# Side-chain replacements in a minibinder against an Azospirillum histidine kinase

Target, from an Azospirillum histidine kinase: MILMSADNPAGRKLEDLLPQIAGEVEAKTLKIAADPRPVARRVAENNARIVKLLEEAETLQRASLEALASIGPDEGPLGAPRIGSAA

Starting minibinder, 90 residues: SSSSYKRYFFIFYSDDGFVAITIIKKDGNIYMTAYEGSPEIEPRIVAKYKFPANGDVDLSEEELEELRKLLGNNYEEFIKALEEIVKEKQ

Structure prediction before any mutation:
Amino acid sequence: MILMSADNPAGRKLEDLLPQIAGEVEAKTLKIAADPRPVARRVAENNARIVKLLEEAETLQRASLEALASIGPDEGPLGAPRIGSAA
Amino acid sequence: SSSSYKRYFFIFYSDDGFVAITIIKKDGNIYMTAYEGSPEIEPRIVAKYKFPANGDVDLSEEELEELRKLLGNNYEEFIKALEEIVKEKQ
Repeated sequence: MILMSADNPAGRKLEDLLPQIAGEVEAKTLKIAADPRPVARRVAENNARIVKLLEEAETLQRASLEALASIGPDEGPLGAPRIGSAA
Repeated sequence: SSSSYKRYFFIFYSDDGFVAITIIKKDGNIYMTAYEGSPEIEPRIVAKYKFPANGDVDLSEEELEELRKLLGNNYEEFIKALEEIVKEKQ
């Protein structure tokens, strides 16, 4: 289990992981960028699009965090949830 | 979060090779790194830029001319994307 939650309180926050994953995709893409073969260029172009999709995912996650902040403080993974049945 | 930042990545191909630009938007600043390479030359950093993310692309005329020479026909596409990045709220 990767993400922070009540079941994984030592996990990672999604908004912290997404830019780190994007950075690794960038690094991998730079390693293949000089290969002129059409398949390598297609993979590099797909990877550039993956980085953009990861940025969009991060934007949505941060929008959710802002919405949650509007109803109460973040009490962490072991604290009281702000939404859901137990809220 | 404790290390809030956003990453953007552009790769542009030419007959001679490629140009790639990485962008980090962090702490109210834009950090850009430009890479160049070809089948004969491993990718290398050819420029770095930094400016405040205050709604405008705050690069000097000399820096913009460097980008224009580096990107060629891709310059306007890149600058348009960069303008959106610097205007992005949140």

All structures and outcomes below were predicted rather than measured, and real binding may differ.

The site was mostly helical. The binder's first strand lay across it, with F9 against target E26, T29, L30, A48 and V51. Charged groups bordered this largely nonpolar patch: target E55 and E26 formed salt bridges with binder K6 and R7, respectively, while target R41 and E45 touched binder Y13.

Each mutant was compared with its parent, the leading design at that point. All replacements were in the binder.

## Mutant 1: F18→L

Predicted affinity fell with F18→L. In the parent, this second-strand ring rested against target A33 and A34. Leucine is smaller and may have covered the alanines less well, but the mutant could not be placed reliably on the target, so its contacts were unknown. F18 stayed.

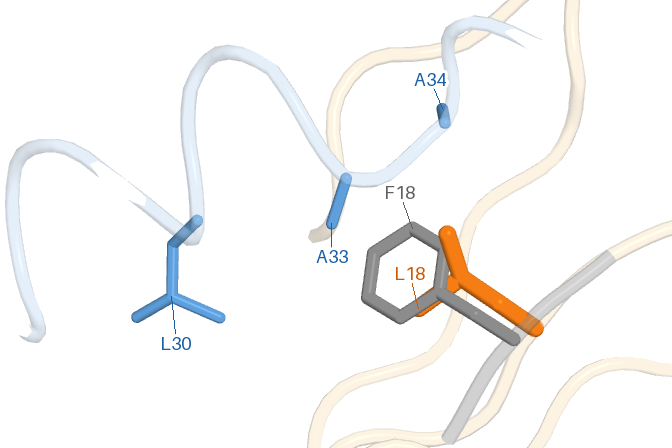
F18→L, with the old side chain in gray, the new one in orange and target L30, A33 and A34 in blue. The close-ups each come from a single predicted structure, whose polar contacts are dashed; some don't hold up in repeat predictions, and the text doesn't count them.

## Mutant 2: I11→F

The replacement I11→F made predicted affinity fall sharply. Binder I11, on the first strand, had touched target A33. No dependable bound arrangement emerged for the mutant; one possibility is that a rigid ring was too bulky for the space against the helix. Isoleucine was retained.

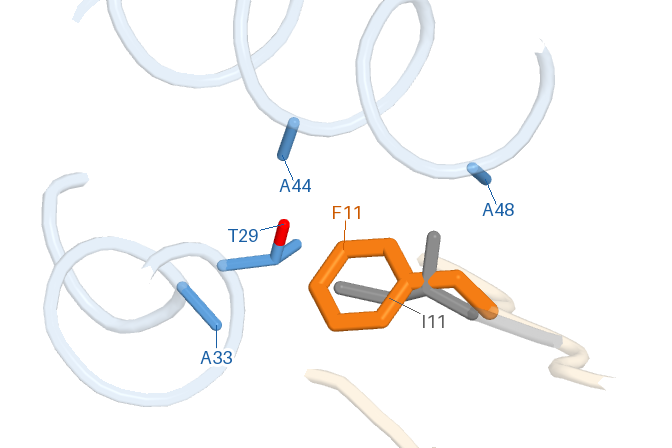
I11→F beside target T29, A33, A44 and A48.

## Mutant 3: I11→V, P39→R and E88→M

Together, I11→V, P39→R and E88→M lowered predicted affinity. In the parent, I11 met target A33, loop residue P39 met target P36, and E88 lay near the like charge of target E55. The mutant's placement was uncertain, and no single replacement could be blamed. All three were dropped.

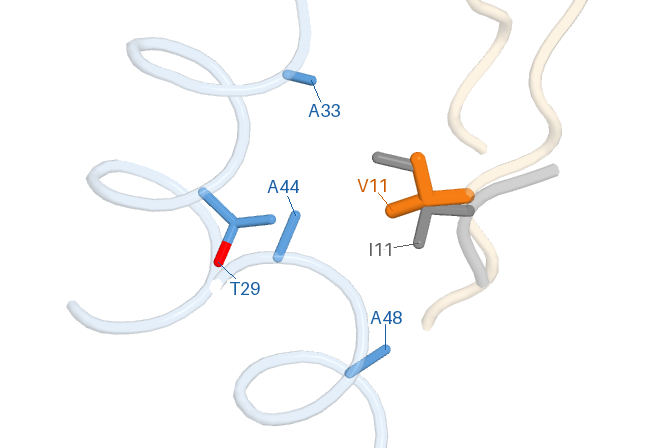
I11→V with target T29, A33, A44 and A48.

## Mutant 4: R7→H

Predicted affinity rose with R7→H. The first-strand arginine had touched target P19 and G23 and paired with target E26. Histidine lay against all three, plus target A22, and hydrogen-bonded to E26 and the backbone of P19. A compact polar ring plausibly suited the shallow surface left by alanine and glycine. This mutant became the parent.

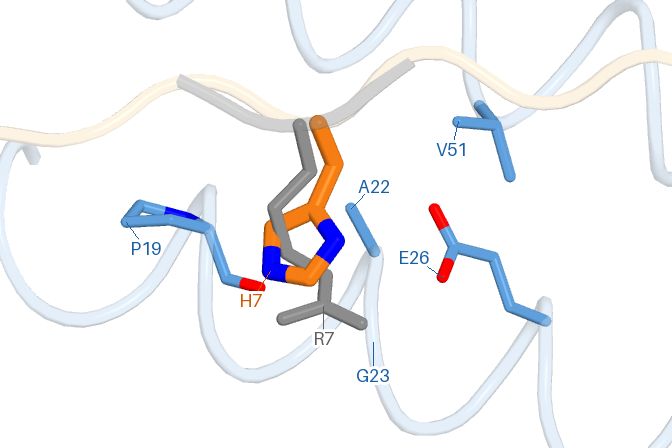
R7→H among target P19, A22, G23, E26 and V51.

## Mutant 5: P39→D

With P39→D, predicted affinity rose, and the replacement was carried forward. Aspartate preserved the loop's contact with target P36 and added a salt bridge to target R41. Binder E40 gained a backbone hydrogen bond with target A34, and binder I11 and P43 reached target A44 and L30, respectively, although binder S14 lost its bond to R41. Either the new charge or a loop freed from proline's constraint could have helped.

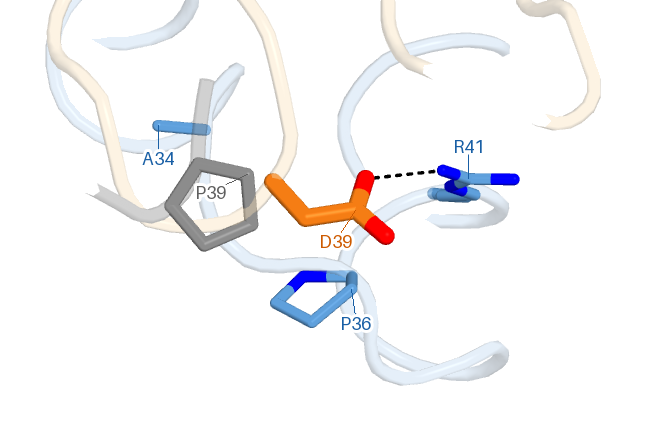
P39→D near target A34, P36 and R41.

## Mutant 6: Y8→R

Y8→R brought a large fall in predicted affinity and was discarded. The first-strand tyrosine had leaned on target E55 and hydrogen-bonded to it. Arginine made a salt bridge there but also brought positive charge close to target K52. Its neighbors rearranged: binder H7 left target P19 and met target V51 and E55, while binder K6 lost its hydrogen bond to target T59. This disturbance may have outweighed the new ion pair.

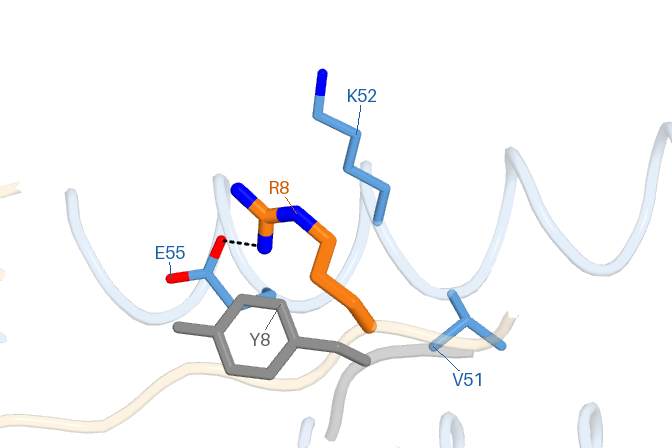
Y8→R beside target V51, K52 and E55.

## Mutant 7: S3→E, Y5→K and E88→A

The loop replacements S3→E, Y5→K and E88→A raised predicted affinity. Binder E3 gained a backbone hydrogen bond to target R62, where serine had made no lasting contact. Binder K5 only grazed target P19, E58 and R62, whereas tyrosine had rested on P19. Alanine at binder position 88 removed a negative charge near target E55. Less repulsion and a better-anchored N-terminus were both plausible contributors, but could not be separated. All three entered the parent.

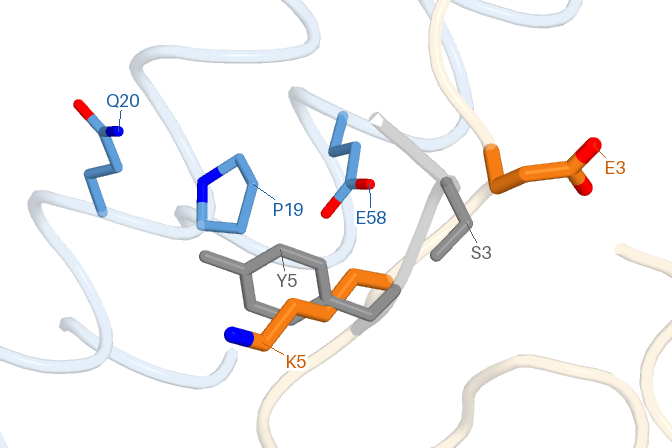
Y5→K and S3→E with target P19, Q20 and E58.

## Mutant 8: Y8→R

In this parent, Y8→R left predicted affinity about level. Arginine again traded tyrosine's hydrogen bond to target E55 for a salt bridge and touched target K52, while binder K6 lost its own bridge to E55. This time binder H7 held its place, which may explain why the same replacement was tolerated in a different background. Y8 remained.

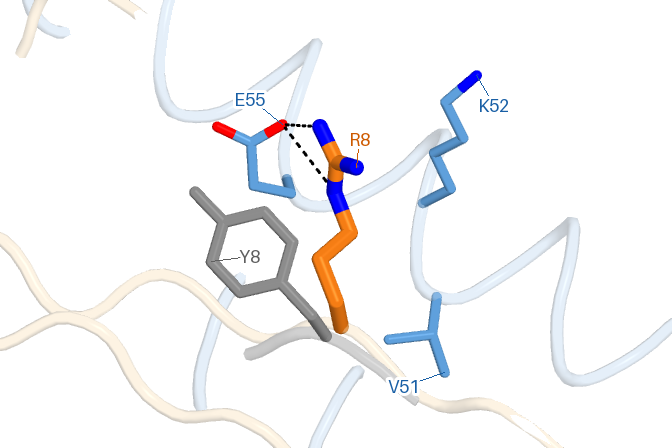
Y8→R with target V51, K52 and E55.

## Mutant 9: Y13→F

Predicted affinity hardly moved with Y13→F, which was not adopted. The first-strand ring still met target R41 and E45 and now reached target A44. Binder S14 regained its backbone bond to R41 as binder D39 lost its salt bridge. The tyrosine hydroxyl appeared dispensable.

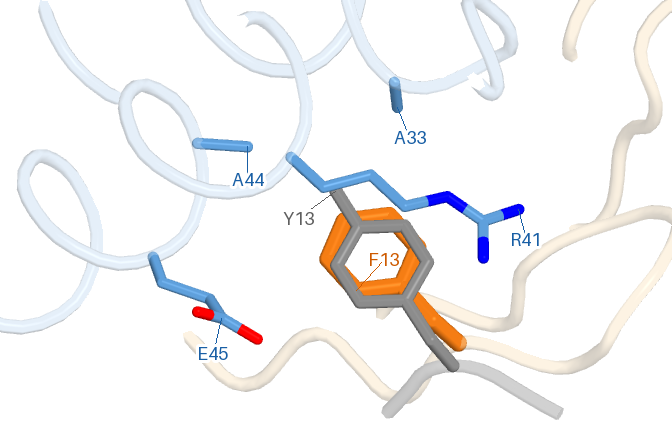
Y13→F among target A33, R41, A44 and E45.

## Mutant 10: Y8→L

After Y8→L, predicted affinity fell steeply. Leucine touched target K52 and E55 but could not supply tyrosine's hydrogen bond. Binder E3 and H7 also lost their hydrogen bonds to target R62 and P19, respectively. As in mutant 6, the cost may have come from unsettling the neighboring residues. The parent was kept.

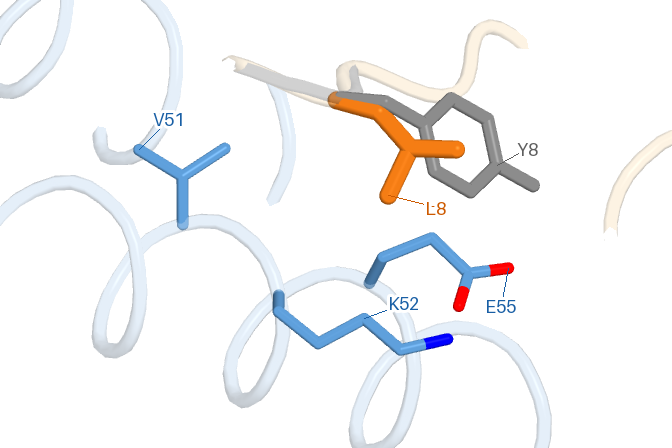
Y8→L next to target V51, K52 and E55.

## Mutant 11: S4→K, K5→E, H7→R and R44→K

Combining S4→K, K5→E, H7→R and R44→K made little difference to predicted affinity, and none was kept. Binder position 4 still touched target R62, binder E5 settled against target P19, and binder position 44 stayed out of the interface. Binder R7 exchanged histidine's hydrogen bonds for a salt bridge to target E26. Histidine's earlier advantage may have depended on its surroundings or been offset by the other replacements.

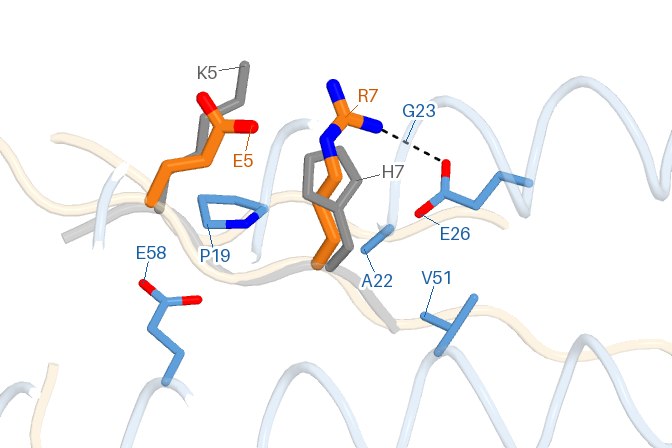
H7→R and K5→E with target P19, A22, G23, E26, V51 and E58.

## Mutant 12: Y35→H

Y35→H lowered predicted affinity, so tyrosine stayed. Both rings reached target L30 from the third strand, but the smaller, more polar histidine was probably a poorer partner for leucine. Binder D39, E40 and P43 also lost contacts. Those same losses had carried no evident cost in mutant 9, which pointed toward the ring itself.

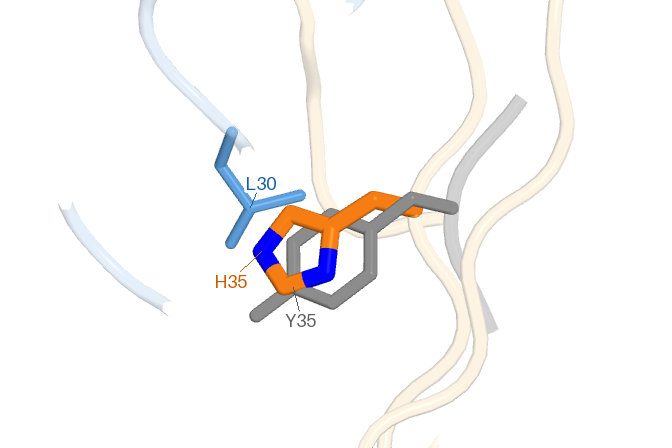
Y35→H against target L30.

## Mutant 13: G17→A

Predicted affinity was essentially unchanged by G17→A. Either residue at this second-strand position merely brushed target R41. Binder D15 gained a backbone bond to R41, while binder Y8, D39 and E40 lost polar contacts. The added methyl group offered no apparent benefit and was not retained.

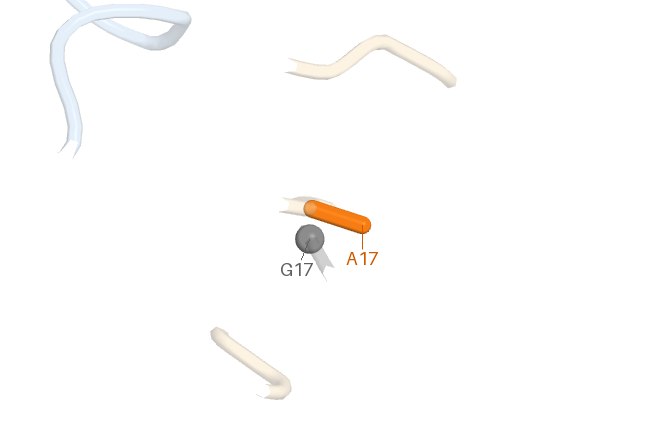
G17→A, with no target residue near enough to be drawn.

## Mutant 14: Y8→R, F9→M, Y13→F and D58→N

Predicted affinity rose when Y8→R, F9→M, Y13→F and D58→N were combined, and all four were carried forward. Binder R8 lay against target K52, giving up tyrosine's contacts with target E55. Binder M9 met the same residues as phenylalanine had: target E26, T29, L30, A48 and V51. Binder F13 added target A33 to its contacts, and loop position 58 remained away from the target. Binder K6 and D39 lost their salt bridges, while binder S14 bonded to target R41.

Flexible methionine may have fitted the central patch better, but it was never tested alone. Y8→R and Y13→F had each been neutral in this parent, and the contacts did not reveal the source of the gain.

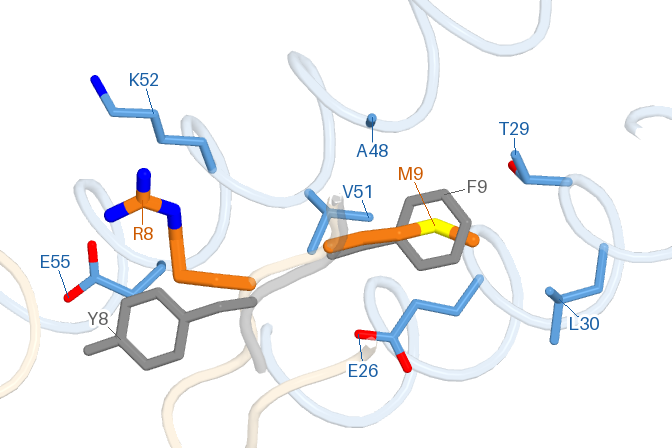
F9→M and Y8→R with target E26, T29, L30, A48, V51, K52 and E55.

## Mutant 15: E83→K

The charge reversal E83→K left predicted affinity much as it was. Neither side chain, on the binder's second helix, engaged the target, so their charge probably mattered little. E83 stayed.

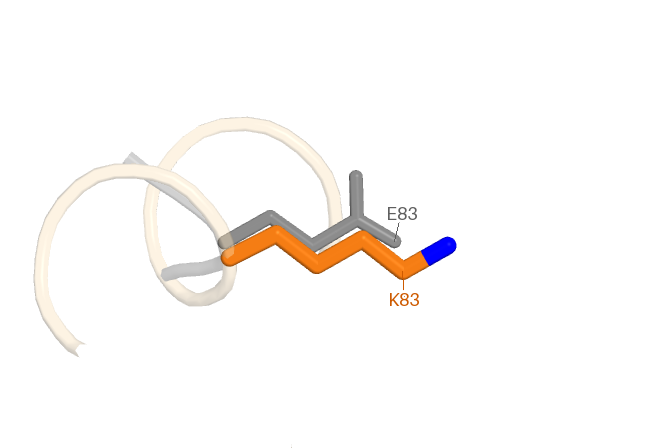
E83→K, with no target residue within drawing range.

## Mutant 16: N74→D

With N74→D, predicted affinity held steady. This second-helix position made no persistent contact with the target before or after. Binder H7 lost its hydrogen bond to the backbone of target P19, without apparent cost. The replacement was not kept.

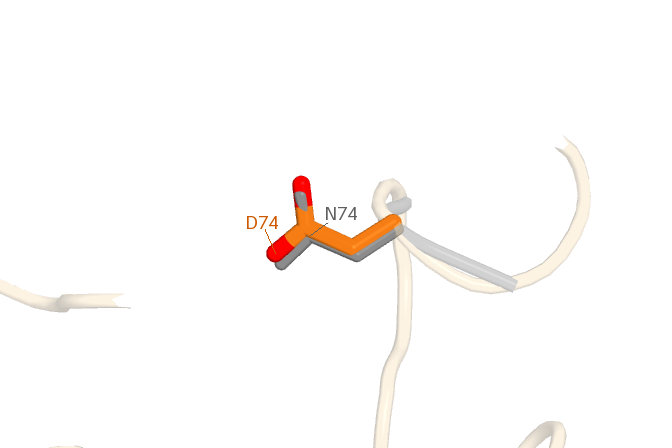
N74→D, with no target residue close enough to show.

## The final design

Mutant 14 was the best design overall, with predicted affinity far above that of the start. It carried S3→E, Y5→K, R7→H, Y8→R, F9→M, Y13→F, P39→D, D58→N and E88→A.

Final sequence: SSESKKHRMFIFFSDDGFVAITIIKKDGNIYMTAYEGSDEIEPRIVAKYKFPANGDVNLSEEELEELRKLLGNNYEEFIKALEEIVKAKQ

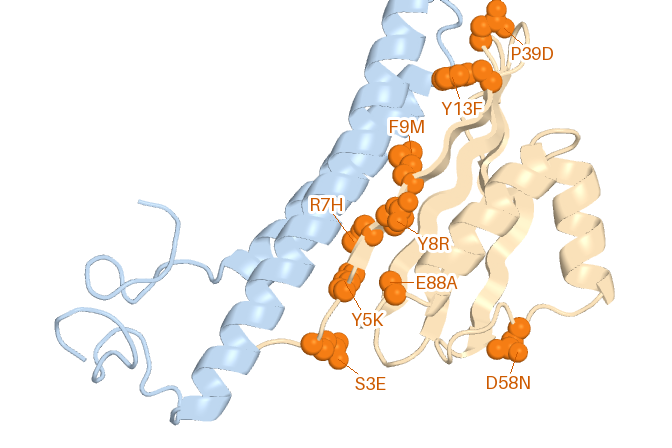
The final complex, with the target in pale blue, the binder in pale orange and side chains that differ from the start as orange spheres.

## What this target wanted from a binder

The predictions favored a nonpolar center carried by the binder's first strand: methionine or phenylalanine at 9 over target L30, A48 and V51, isoleucine at 11 against the target's alanines, and an aromatic ring at 13. Beside these, binder F18 covered target A33 and A34, and binder Y35 covered target L30.

At the edges they favored polar partners: histidine at binder position 7 near target P19 and E26, and aspartate at binder position 39 near target P36 and R41, although its salt bridge was not essential. The binder's N-terminal residues hydrogen-bonded to target D16, E58, T59 and R62. Removing the binder's negative charge near target E55 was favored only as part of a combination.

The predictions argued against phenylalanine at binder position 11, leucine at 8 or 18, and histidine at 35. Arginine at 8 depended on its background, and was tolerated in the designs where binder H7 stayed seated against target P19.